# Fitting an antibody to an RNA polymerase alpha domain

The target comes from a Streptosporangium protein that contains a DNA-directed RNA polymerase subunit alpha C-terminal domain, and it may represent just one domain of that protein.

Target sequence: MTPSDSPSDTNYARVPIEELGLTVRAYAPLKRAGINTYGELIAHSEQDLLAIDRNSPRYVEEVKRQLAAIGLSLQQPPAPPH

The binder is an antibody Fv, starting from: VH: EVQLVQSGAEVKKPGESLRISCKGSGYTFAYYYIEWVRQMPGKGLEWMGDIYPNLSLITYSPSFQGHVTISADKSISTAYLQWSSLKASDTAMYYCARRNKLGNLPFDYWGQGTLVTVSS VL: DIVMTQTPLSLPVTPGEPASISCKSSQSLYSEDDDKNYLTWYLQKPGQSPQLLIYWASNRYSGVPDRFSGSGSGTDFTLKISRVEAEDVGVYYCQNNYSNVFTFGQGTKLEIK

Predicted starting complex, target first:
């Protein structure tokens, strides 16, 4: 079985974010930023999402909670440079 | 230790182009907004705009929209402020600052400033 | 744009005495999402870059002496120095951090007389 034959791996990359069950408060900033799929969403860190709507941290916690409920998480930022 | 180091002072003539730089170190540069602030001689602070380098998200103050260009190169941890045609009224000190990640909006570290003098 | 208005613009103070600076915004800086007022205070000492003093209207930044305090909400904010010291001279700026356009007040120059 090759990695490309795994339906669950492929499915996350292209699943529309509409499937995540987000409220409008969380959905709107993500769509405005062009984040349309689970694959695109999990390629972002918490800081990226805070940067998109910088006065409203609450939506970021909602996104993290909904991703965790399906075993996904946002990207961790790289360690600081030496 | 977090540091922002700006390029050196500039003496220019009206009509010339200029790009000044702000290099961040001691933190993950791409994940913090870099702010640009002008201070004209003897005057107060004026917010010019900012950039979030990882996503190239840029906001300009309406007073500076179309007059300067903000950019960054995250591969070298550097933000830029650029004029295509300088005016004498661009004579000022220019600061870069980092937006605090945890506090969400305060500017917690500032560069030393770049003095730009534009005279005929 | 949110206009930030500071008073006074010049503040001569005798060492050891209190000082108070007012900052008023043209729109509320209060966020219901996190129950914070997005108002920041900076000090620019002579010949130096600005430095952060107070964020969220009343939270002292790390290393800032406790003689500095901030208060207020909505559109009306105050920075107080309980006993002014010589090292406190400089220009104090309030800043709106609520909107995407982070406007500063005009500055208040604090001087020892």
């Amino acid at each position: 079985m090759t990695p490309s034959d795994s339906p669950s791996d492929t499915n996350y990359a292209r699943v529309p974010i509409e499937e995540l069950g987000l409220t409008v408060r969380a959905y709107a900033p993500l769509k405005r930023a062009g984040i349309n799929t689970y694959g695109e969403l999990i390629a972002h860190s918490e800081q990226d999402l805070l940067a998109i709507d910088r006065n409203s941290p609450r939506y970021v916690e909602e996104v993290k909670r909904q991703l965790a409920a399906i075993g996904l998480s946002l990207q961790q930022p790289p360690a600081p440079p030496h | 230790e977090v540091q922002l180091v700006q390029s050196g002072a500039e003496v220019k003539k009206p009509g010339e182009s200029l790009r000044i730089s702000c290099k961040g170190s001691g933190y993950t540069f791409a994940y913090y907004y870099i702010e640009w602030v002008r201070q004209m001689p003897g005057k107060g602070l004026e917010w010019m705009g900012d950039i979030y380098p990882n996503l190239s998200l840029i906001t300009y103050s309406p007073s500076f929209q179309g007059h300067v260009t903000i950019s960054a190169d995250k591969s070298i941890s550097t933000a830029y402020l650029q004029w295509s045609s300088l005016k004498a009224s661009d004579t000022a000190m220019y600061y870069c600052a980092r937006r605090n990640k945890l506090g969400n909006l305060p500017f917690d570290y500032w560069g030393q400033g770049t003095l730009v003098t534009v005279s005929s | 744009d949110i206009v930030m208005t500071q008073t006074p613009l010049s503040l001569p103070v005798t060492p050891g005495e209190p000082a108070s600076i007012s900052c008023k915004s043209s729109q509320s800086l209060y966020s219901e999402d996190d129950d914070k007022n997005y108002l920041t205070w900076y000090l620019q000492k002579p010949g130096q870059s600005p430095q952060l003093l107070i964020y969220w209207a009343s939270n002292r930044y790390s290393g800032v002496p406790d003689r500095f305090s901030g208060s207020g909400s909505g559109t009306d904010f105050t920075l107080k120095i309980s006993r002014v010291e010589a090292e406190d001279v400089g220009v104090y700026y309030c800043q709106n951090n609520y909107s995407n356009v982070f406007t500063f007040g005009q500055g208040t120059k604090l001087e020892i007389k």

Binder residues carry H: or L: for the heavy or light chain, target residues have no prefix, and numbering is sequential along each chain.

The site is a helix bearing Q47, D48, A51 and I52, the following loop with R54 and N55, and a proline-rich tail. At the start, the heavy chain covers the helix and tail, while the light chain meets the loop, R25 and R58. All structures and binding outcomes here are computed, and none has been measured.

## The helix face and the nearby arginines

The first candidate, H:Y33->L + H:K101->F, is predicted to bind about as well as the starting design. H:K101 rested against Q47, whereas phenylalanine covers the hydrophobic L50 and A51. Meanwhile, H:L33 gives up tyrosine's packing and backbone hydrogen bond at A51 and only grazes R54. Gain and loss may cancel, and the starting design remains the current lead.

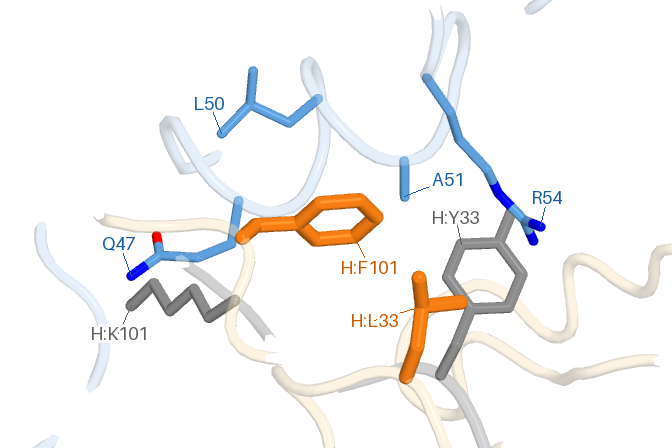
H:K101->F + H:Y33->L beside Q47, L50, A51 and R54, with old side chains gray, new ones orange and target residues blue. Dashes in these pictures mark polar contacts in a single prediction; the description keeps to bonds found in a majority of the models.

If H:Y27->W + H:Y33->W + H:L55->T + L:F102->Y goes ahead, the current lead is expected to be the far better binder. In the lead, H:Y33 holds A51, H:L55 lies across H44, D48 and I52, L:F102 meets R54, and H:Y27 skims the tail. Threonine may be too short and polar to replace leucine, but the candidate cannot be placed reliably, so the cause is open.

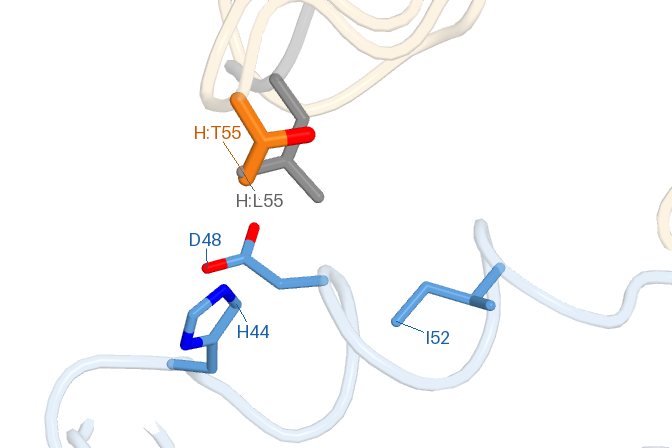
H:L55->T beside H44, D48 and I52.

Relative to the current lead, L:D34->E + L:F102->D strengthens the predicted interaction. L:D34 had no steady partner. Glutamate, one carbon longer, reaches P57, forms a salt bridge with R58 and hydrogen-bonds to its backbone. L:D102 replaces aromatic packing on R54 with a salt bridge. Matching acids to arginines plausibly explains the gain, and both changes are carried forward.

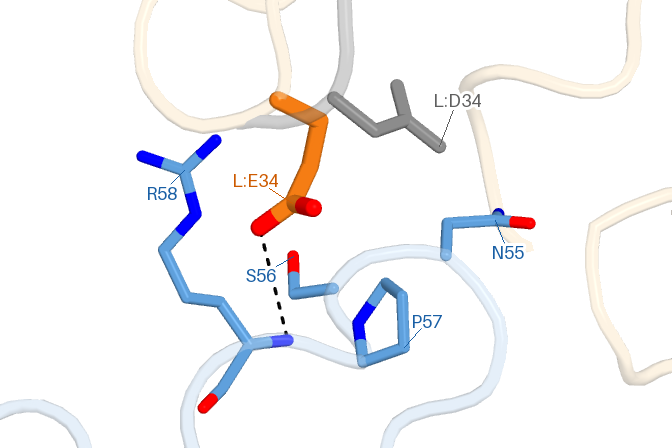
L:D34->E beside N55, S56, P57 and R58.

Next comes H:Y27->T + H:Y31->L + H:L55->Y + H:L57->I, modelled as a much looser binder than the current lead. It removes the H:Y31 ring from Q47, P77 and P78, shrinks H:Y27 beside the tail, and reshapes both leucines over I52. A poorer fit is plausible, though no dependable structure emerges to show it.

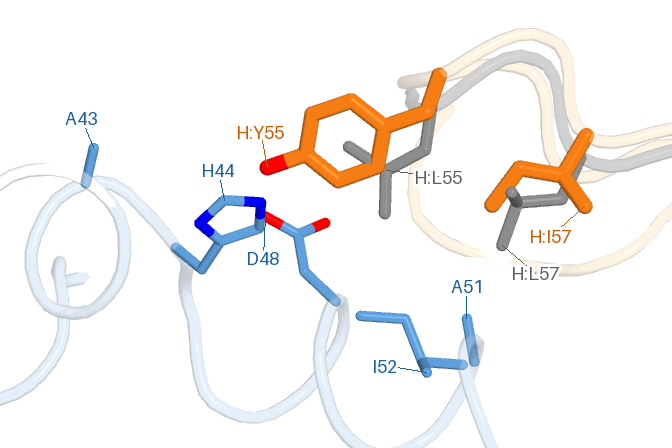
H:L55->Y + H:L57->I laid onto the earlier design's pose, near H44, D48, A51 and I52.

For L:N97->E + L:N100->D, computed binding falls short of the current lead. The asparagines only brushed N55 and R54, respectively. Now L:E97 has no stable contact, L:D100 merely skims the loop, and H:R99 stops packing against R54. Charges are costly to withdraw from water, and these may gain too little in return.

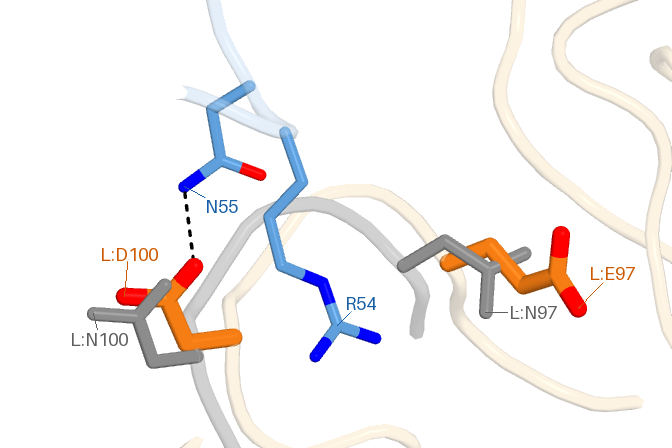
L:N100->D + L:N97->E beside R54 and N55.

With H:Y52->R + H:R99->K, predicted binding ranks far below the current lead. H:Y52 packed on D48 and A51 and hydrogen-bonded to both D48 and the helix backbone, while H:R99 lay against R54 despite their like charges. Arginine could in principle pair with D48, but may be unable to reproduce the ring's fit. The candidate's placement is too uncertain to tell.

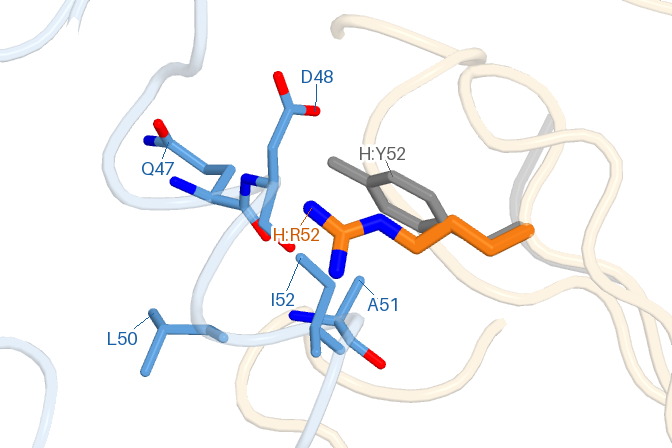
H:Y52->R laid onto the earlier design's pose, near Q47, D48 and A51.

## The proline tail and the helix under CDR-H3

Set H:T28->N + H:K101->V + L:S31->D against the current lead, and the candidate is predicted to bind tighter. Where threonine grazed the tail, H:N28 hydrogen-bonds to the P78 backbone and rests on P80. H:V101 keeps lysine's contact with Q47 and adds L50 and A51, a surface suited to a compact nonpolar group. L:D31 makes only a glancing new contact with N55, while the unchanged H:N104 gains hydrogen bonds to R54 and N55. The credit cannot be divided, and all three changes stay.

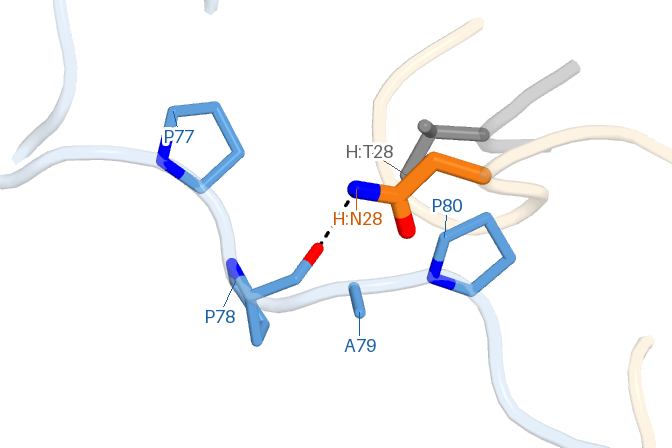
H:T28->N beside P77, P78, A79 and P80.

Make H:L102->Y + L:N97->E + L:N100->D + L:D102->F, and the current lead is outperformed in modelled binding. Leucine touched only Q47, but H:Y102 spreads over E46, Q47 and L50 and hydrogen-bonds to Q47. R54 trades its salt bridge with L:D102 for bridges with L:D100 and H:D50, while L:E97 loses the backbone hydrogen bond that asparagine made to R54.

The same acids at L:97 and L:100 were unfavorable earlier, so their surroundings may matter, or the tyrosine may outweigh their cost. This candidate becomes the current lead.

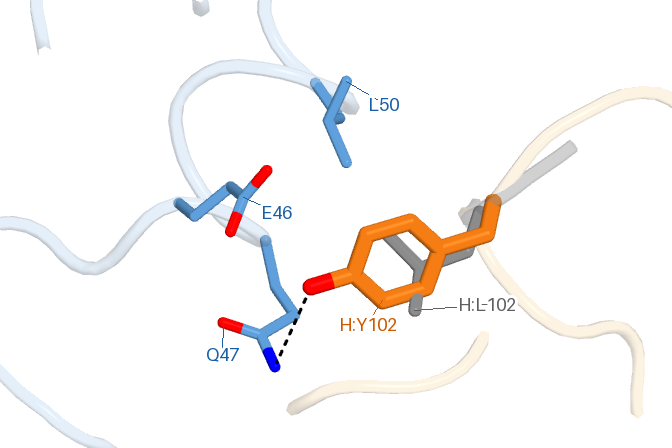
H:L102->Y beside E46, Q47 and L50.

## Around D48

Compared with the current lead, H:G26->L + H:Y52->F weakens the computed interaction. Phenylalanine still packs against Q47, D48 and A51, but without a hydroxyl it loses the hydrogen bonds to the side chain and backbone of D48. H:L26 loses only a faint touch on the target's H82, so the missing hydroxyl is the likelier cause.

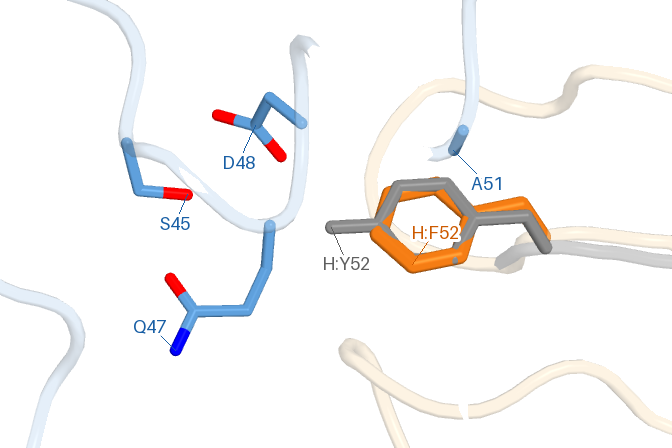
H:Y52->F beside S45, Q47, D48 and A51.

The next candidate is H:Y31->H + H:N54->D, predicted to be a far looser binder than the current lead. Histidine gives up P78 but hydrogen-bonds to S45 and D48. H:N54 also hydrogen-bonded to D48, and aspartate replaces that bond with neighboring negative charges. This repulsion, along with the loss of the salt bridge from L:E34 to R58, probably outweighs the new bonds.

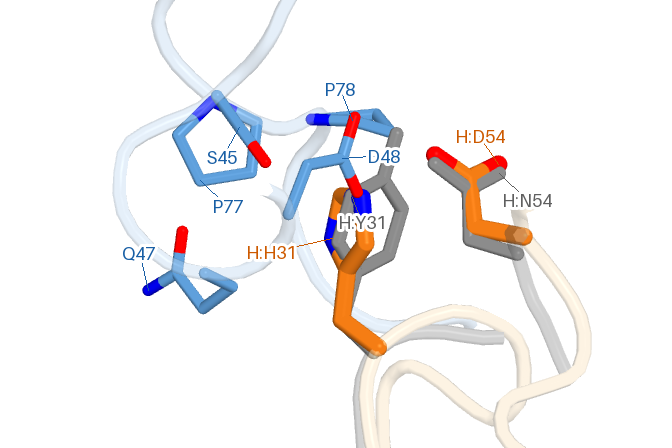
H:Y31->H + H:N54->D beside S45, Q47, D48, P77 and P78.

As for H:Y52->P + L:D100->E, its expected binding trails the current lead by a wide margin. Proline offers neither the aromatic face nor the hydroxyl that met D48, and it constrains the backbone. The longer glutamate might also upset aspartate's contacts with R54 and N55. With no trustworthy pose, both explanations are conjecture.

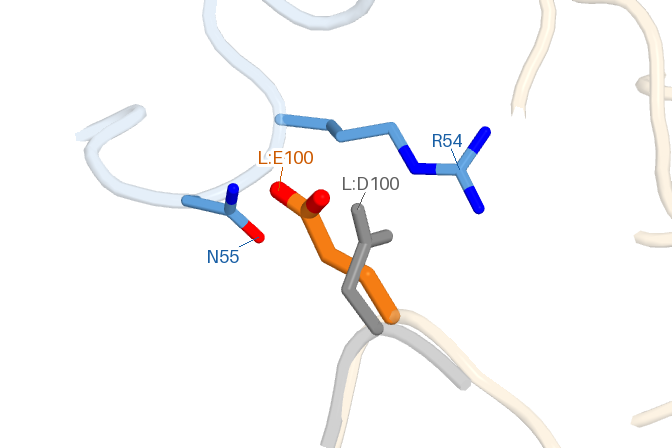
L:D100->E laid onto the earlier design's pose, near R54 and N55.

## The R54 and N55 loop

With H:T59->W + L:Y98->V, the candidate ranks above the current lead in predicted binding. Threonine's hydrogen bond to R54 gives way to tryptophan packing, and a broad aromatic face generally suits arginine's flat, charged tip. Neither residue at L:98 has a steady target contact. L:D100 exchanges its R54 salt bridge for a hydrogen bond to N55. Tryptophan is the more visible explanation, though it is not tested alone, and both changes are kept.

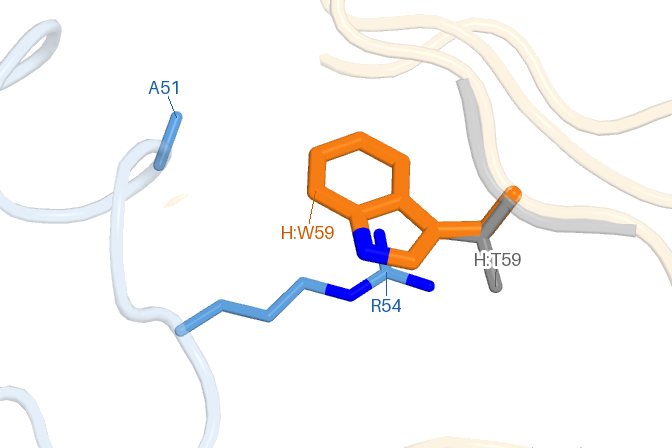
H:T59->W beside A51 and R54.

If H:Y31->R + H:D50->E + L:D100->Q + L:F102->E is applied, the current lead is computed to bind far better. H:R31 bonds with S45 and D48 but abandons tyrosine's packing on Q47, P77 and P78. H:E50 preserves the salt bridge to R54, L:E102 turns a faint contact there into another, and L:Q100 shifts from N55 to R54. Extra salt bridges apparently cannot repay what is lost, which includes the lead's hydrogen bond from H:Y102 to E46.

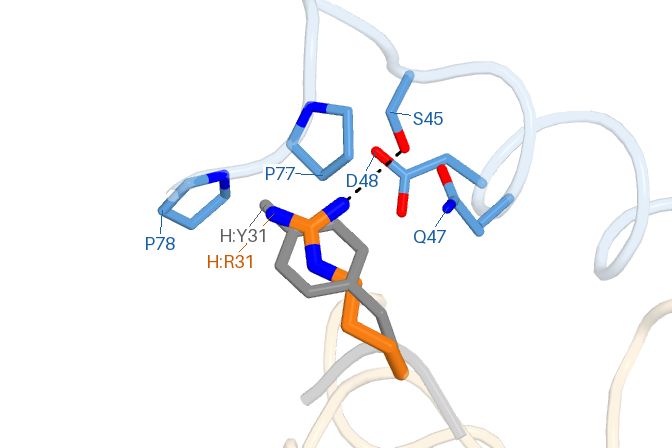
H:Y31->R beside S45, Q47, D48, P77 and P78.

## The helix from Q47 to I52

Take H:W59->T + H:V101->S + L:D100->N against the current lead, and predicted binding is much weaker. Threonine hardly reaches R54, which tryptophan covered. Serine hydrogen-bonds to the Q47 backbone and meets A51, but loses valine's packing on Q47 and L50. L:N100 keeps a bond to N55 and adds bonds to R54. The new polar contacts seem a poor exchange for the lost packing.

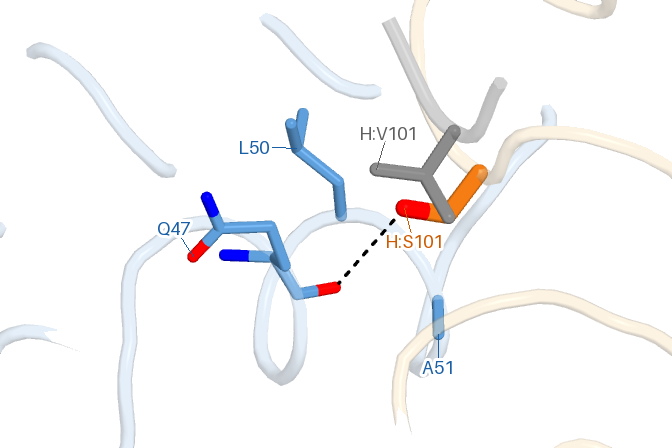
H:V101->S beside Q47, L50 and A51.

Relative to the current lead, H:V101->I + L:D100->G makes the modelled interaction far weaker. Isoleucine is only one carbon larger, yet it sits on A51 instead of Q47 and L50. Glycine bonds to R54 through its backbone but has no side chain to hold N55. Either change could be responsible.

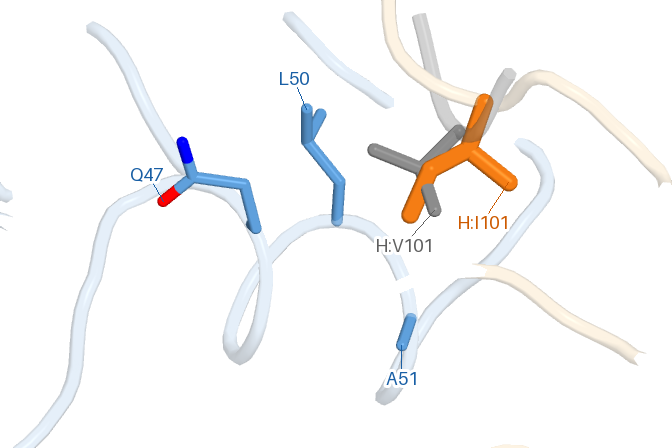
H:V101->I beside Q47, L50 and A51.

Next is H:R99->Y + H:V101->A, expected to bind much more loosely than the current lead. H:Y99 has no steady contact, but the positive charge beside R54 is gone, and H:E35 now forms a salt bridge there. Alanine, however, loses Q47 and scarcely reaches L50. Reduced helix packing may outweigh the electrostatic relief.

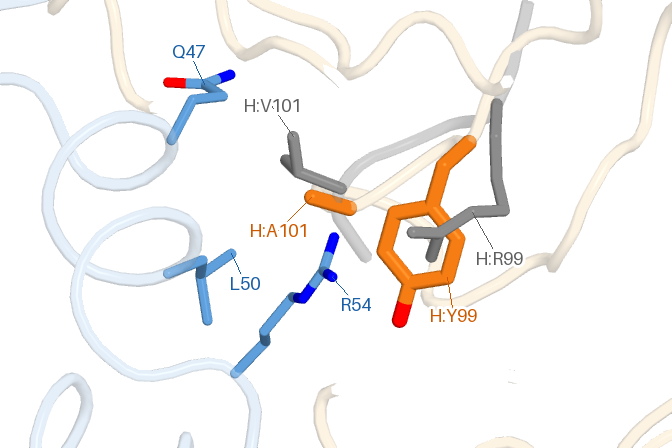
H:V101->A + H:R99->Y beside Q47, L50 and R54.

For H:L57->R + H:R99->S, predicted binding falls below the current lead. Leucine covered A51 and I52, whereas arginine only brushes I52, suggesting that this patch prefers a nonpolar partner. Replacing H:R99 again removes a like charge and H:E35 pairs with R54, but serine itself hardly touches R54, and H:W59 loses its packing there.

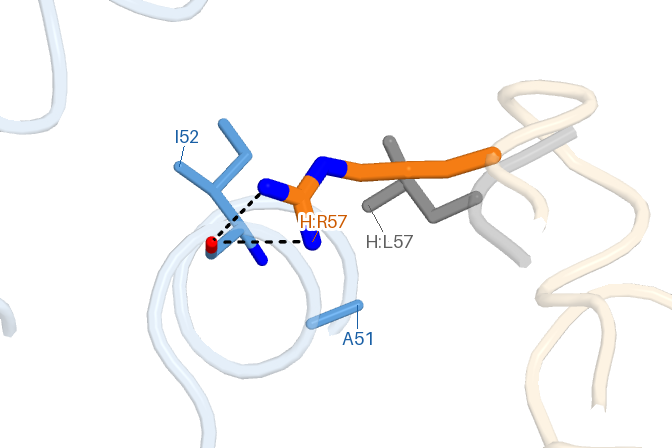
H:L57->R beside A51 and I52.

## What this target wants

The best design is the lead produced by H:T59->W + L:Y98->V, and it is predicted to bind far better than the start, with a confidently modelled interface. It also carries H:T28->N + H:K101->V + H:L102->Y + L:S31->D + L:D34->E + L:N97->E + L:N100->D, while L:102 is back to phenylalanine.

Final sequence: VH: EVQLVQSGAEVKKPGESLRISCKGSGYNFAYYYIEWVRQMPGKGLEWMGDIYPNLSLIWYSPSFQGHVTISADKSISTAYLQWSSLKASDTAMYYCARRNVYGNLPFDYWGQGTLVTVSS VL: DIVMTQTPLSLPVTPGEPASISCKSSQSLYDEDEDKNYLTWYLQKPGQSPQLLIYWASNRYSGVPDRFSGSGSGTDFTLKISRVEAEDVGVYYCQNEVSDVFTFGQGTKLEIK

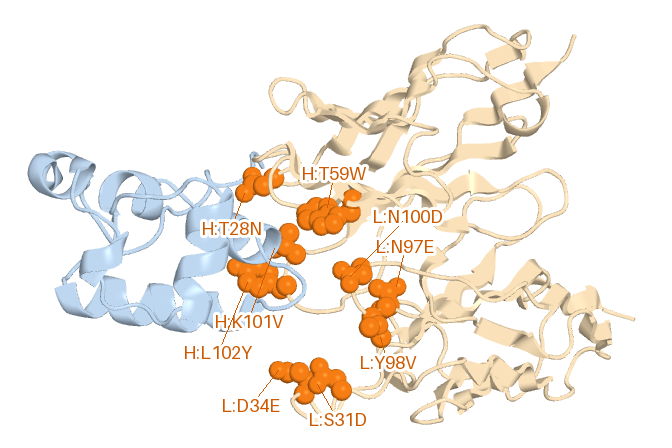
The whole final complex, with the target pale blue, the binder pale orange and side chains that differ from the start as orange spheres.

Because the changes come in groups, preferences at single positions are inferences. On the helix, the predictions favor close packing edged with hydrogen bonds: tyrosine at H:52 and asparagine at H:54 for D48, leucines at H:55 and H:57 around I52, valine at H:101 for Q47 and L50, and tyrosine at H:102 reaching E46. Every candidate built on the best design loses both the H:Y102 bond to E46 and the H:Y52 packing on Q47, which suggests that this fit is easily disturbed from elsewhere.

At the tail, the predictions favor tyrosine at H:31 against the prolines and asparagine at H:28 for the backbone. Around the loop, they favor aspartate at H:50 and tryptophan at H:59 for R54, aspartate at L:100 for N55 in this setting, and an acidic CDR-L1, including L:D33, toward R58.

They disfavor an acid at H:54, loss of the H:Y52 hydroxyl, a charge at H:57, and swapping H:V101 for serine, alanine or isoleucine. Above all, they caution against adding salt bridges or hydrogen bonds at the expense of packing on the helix and tail.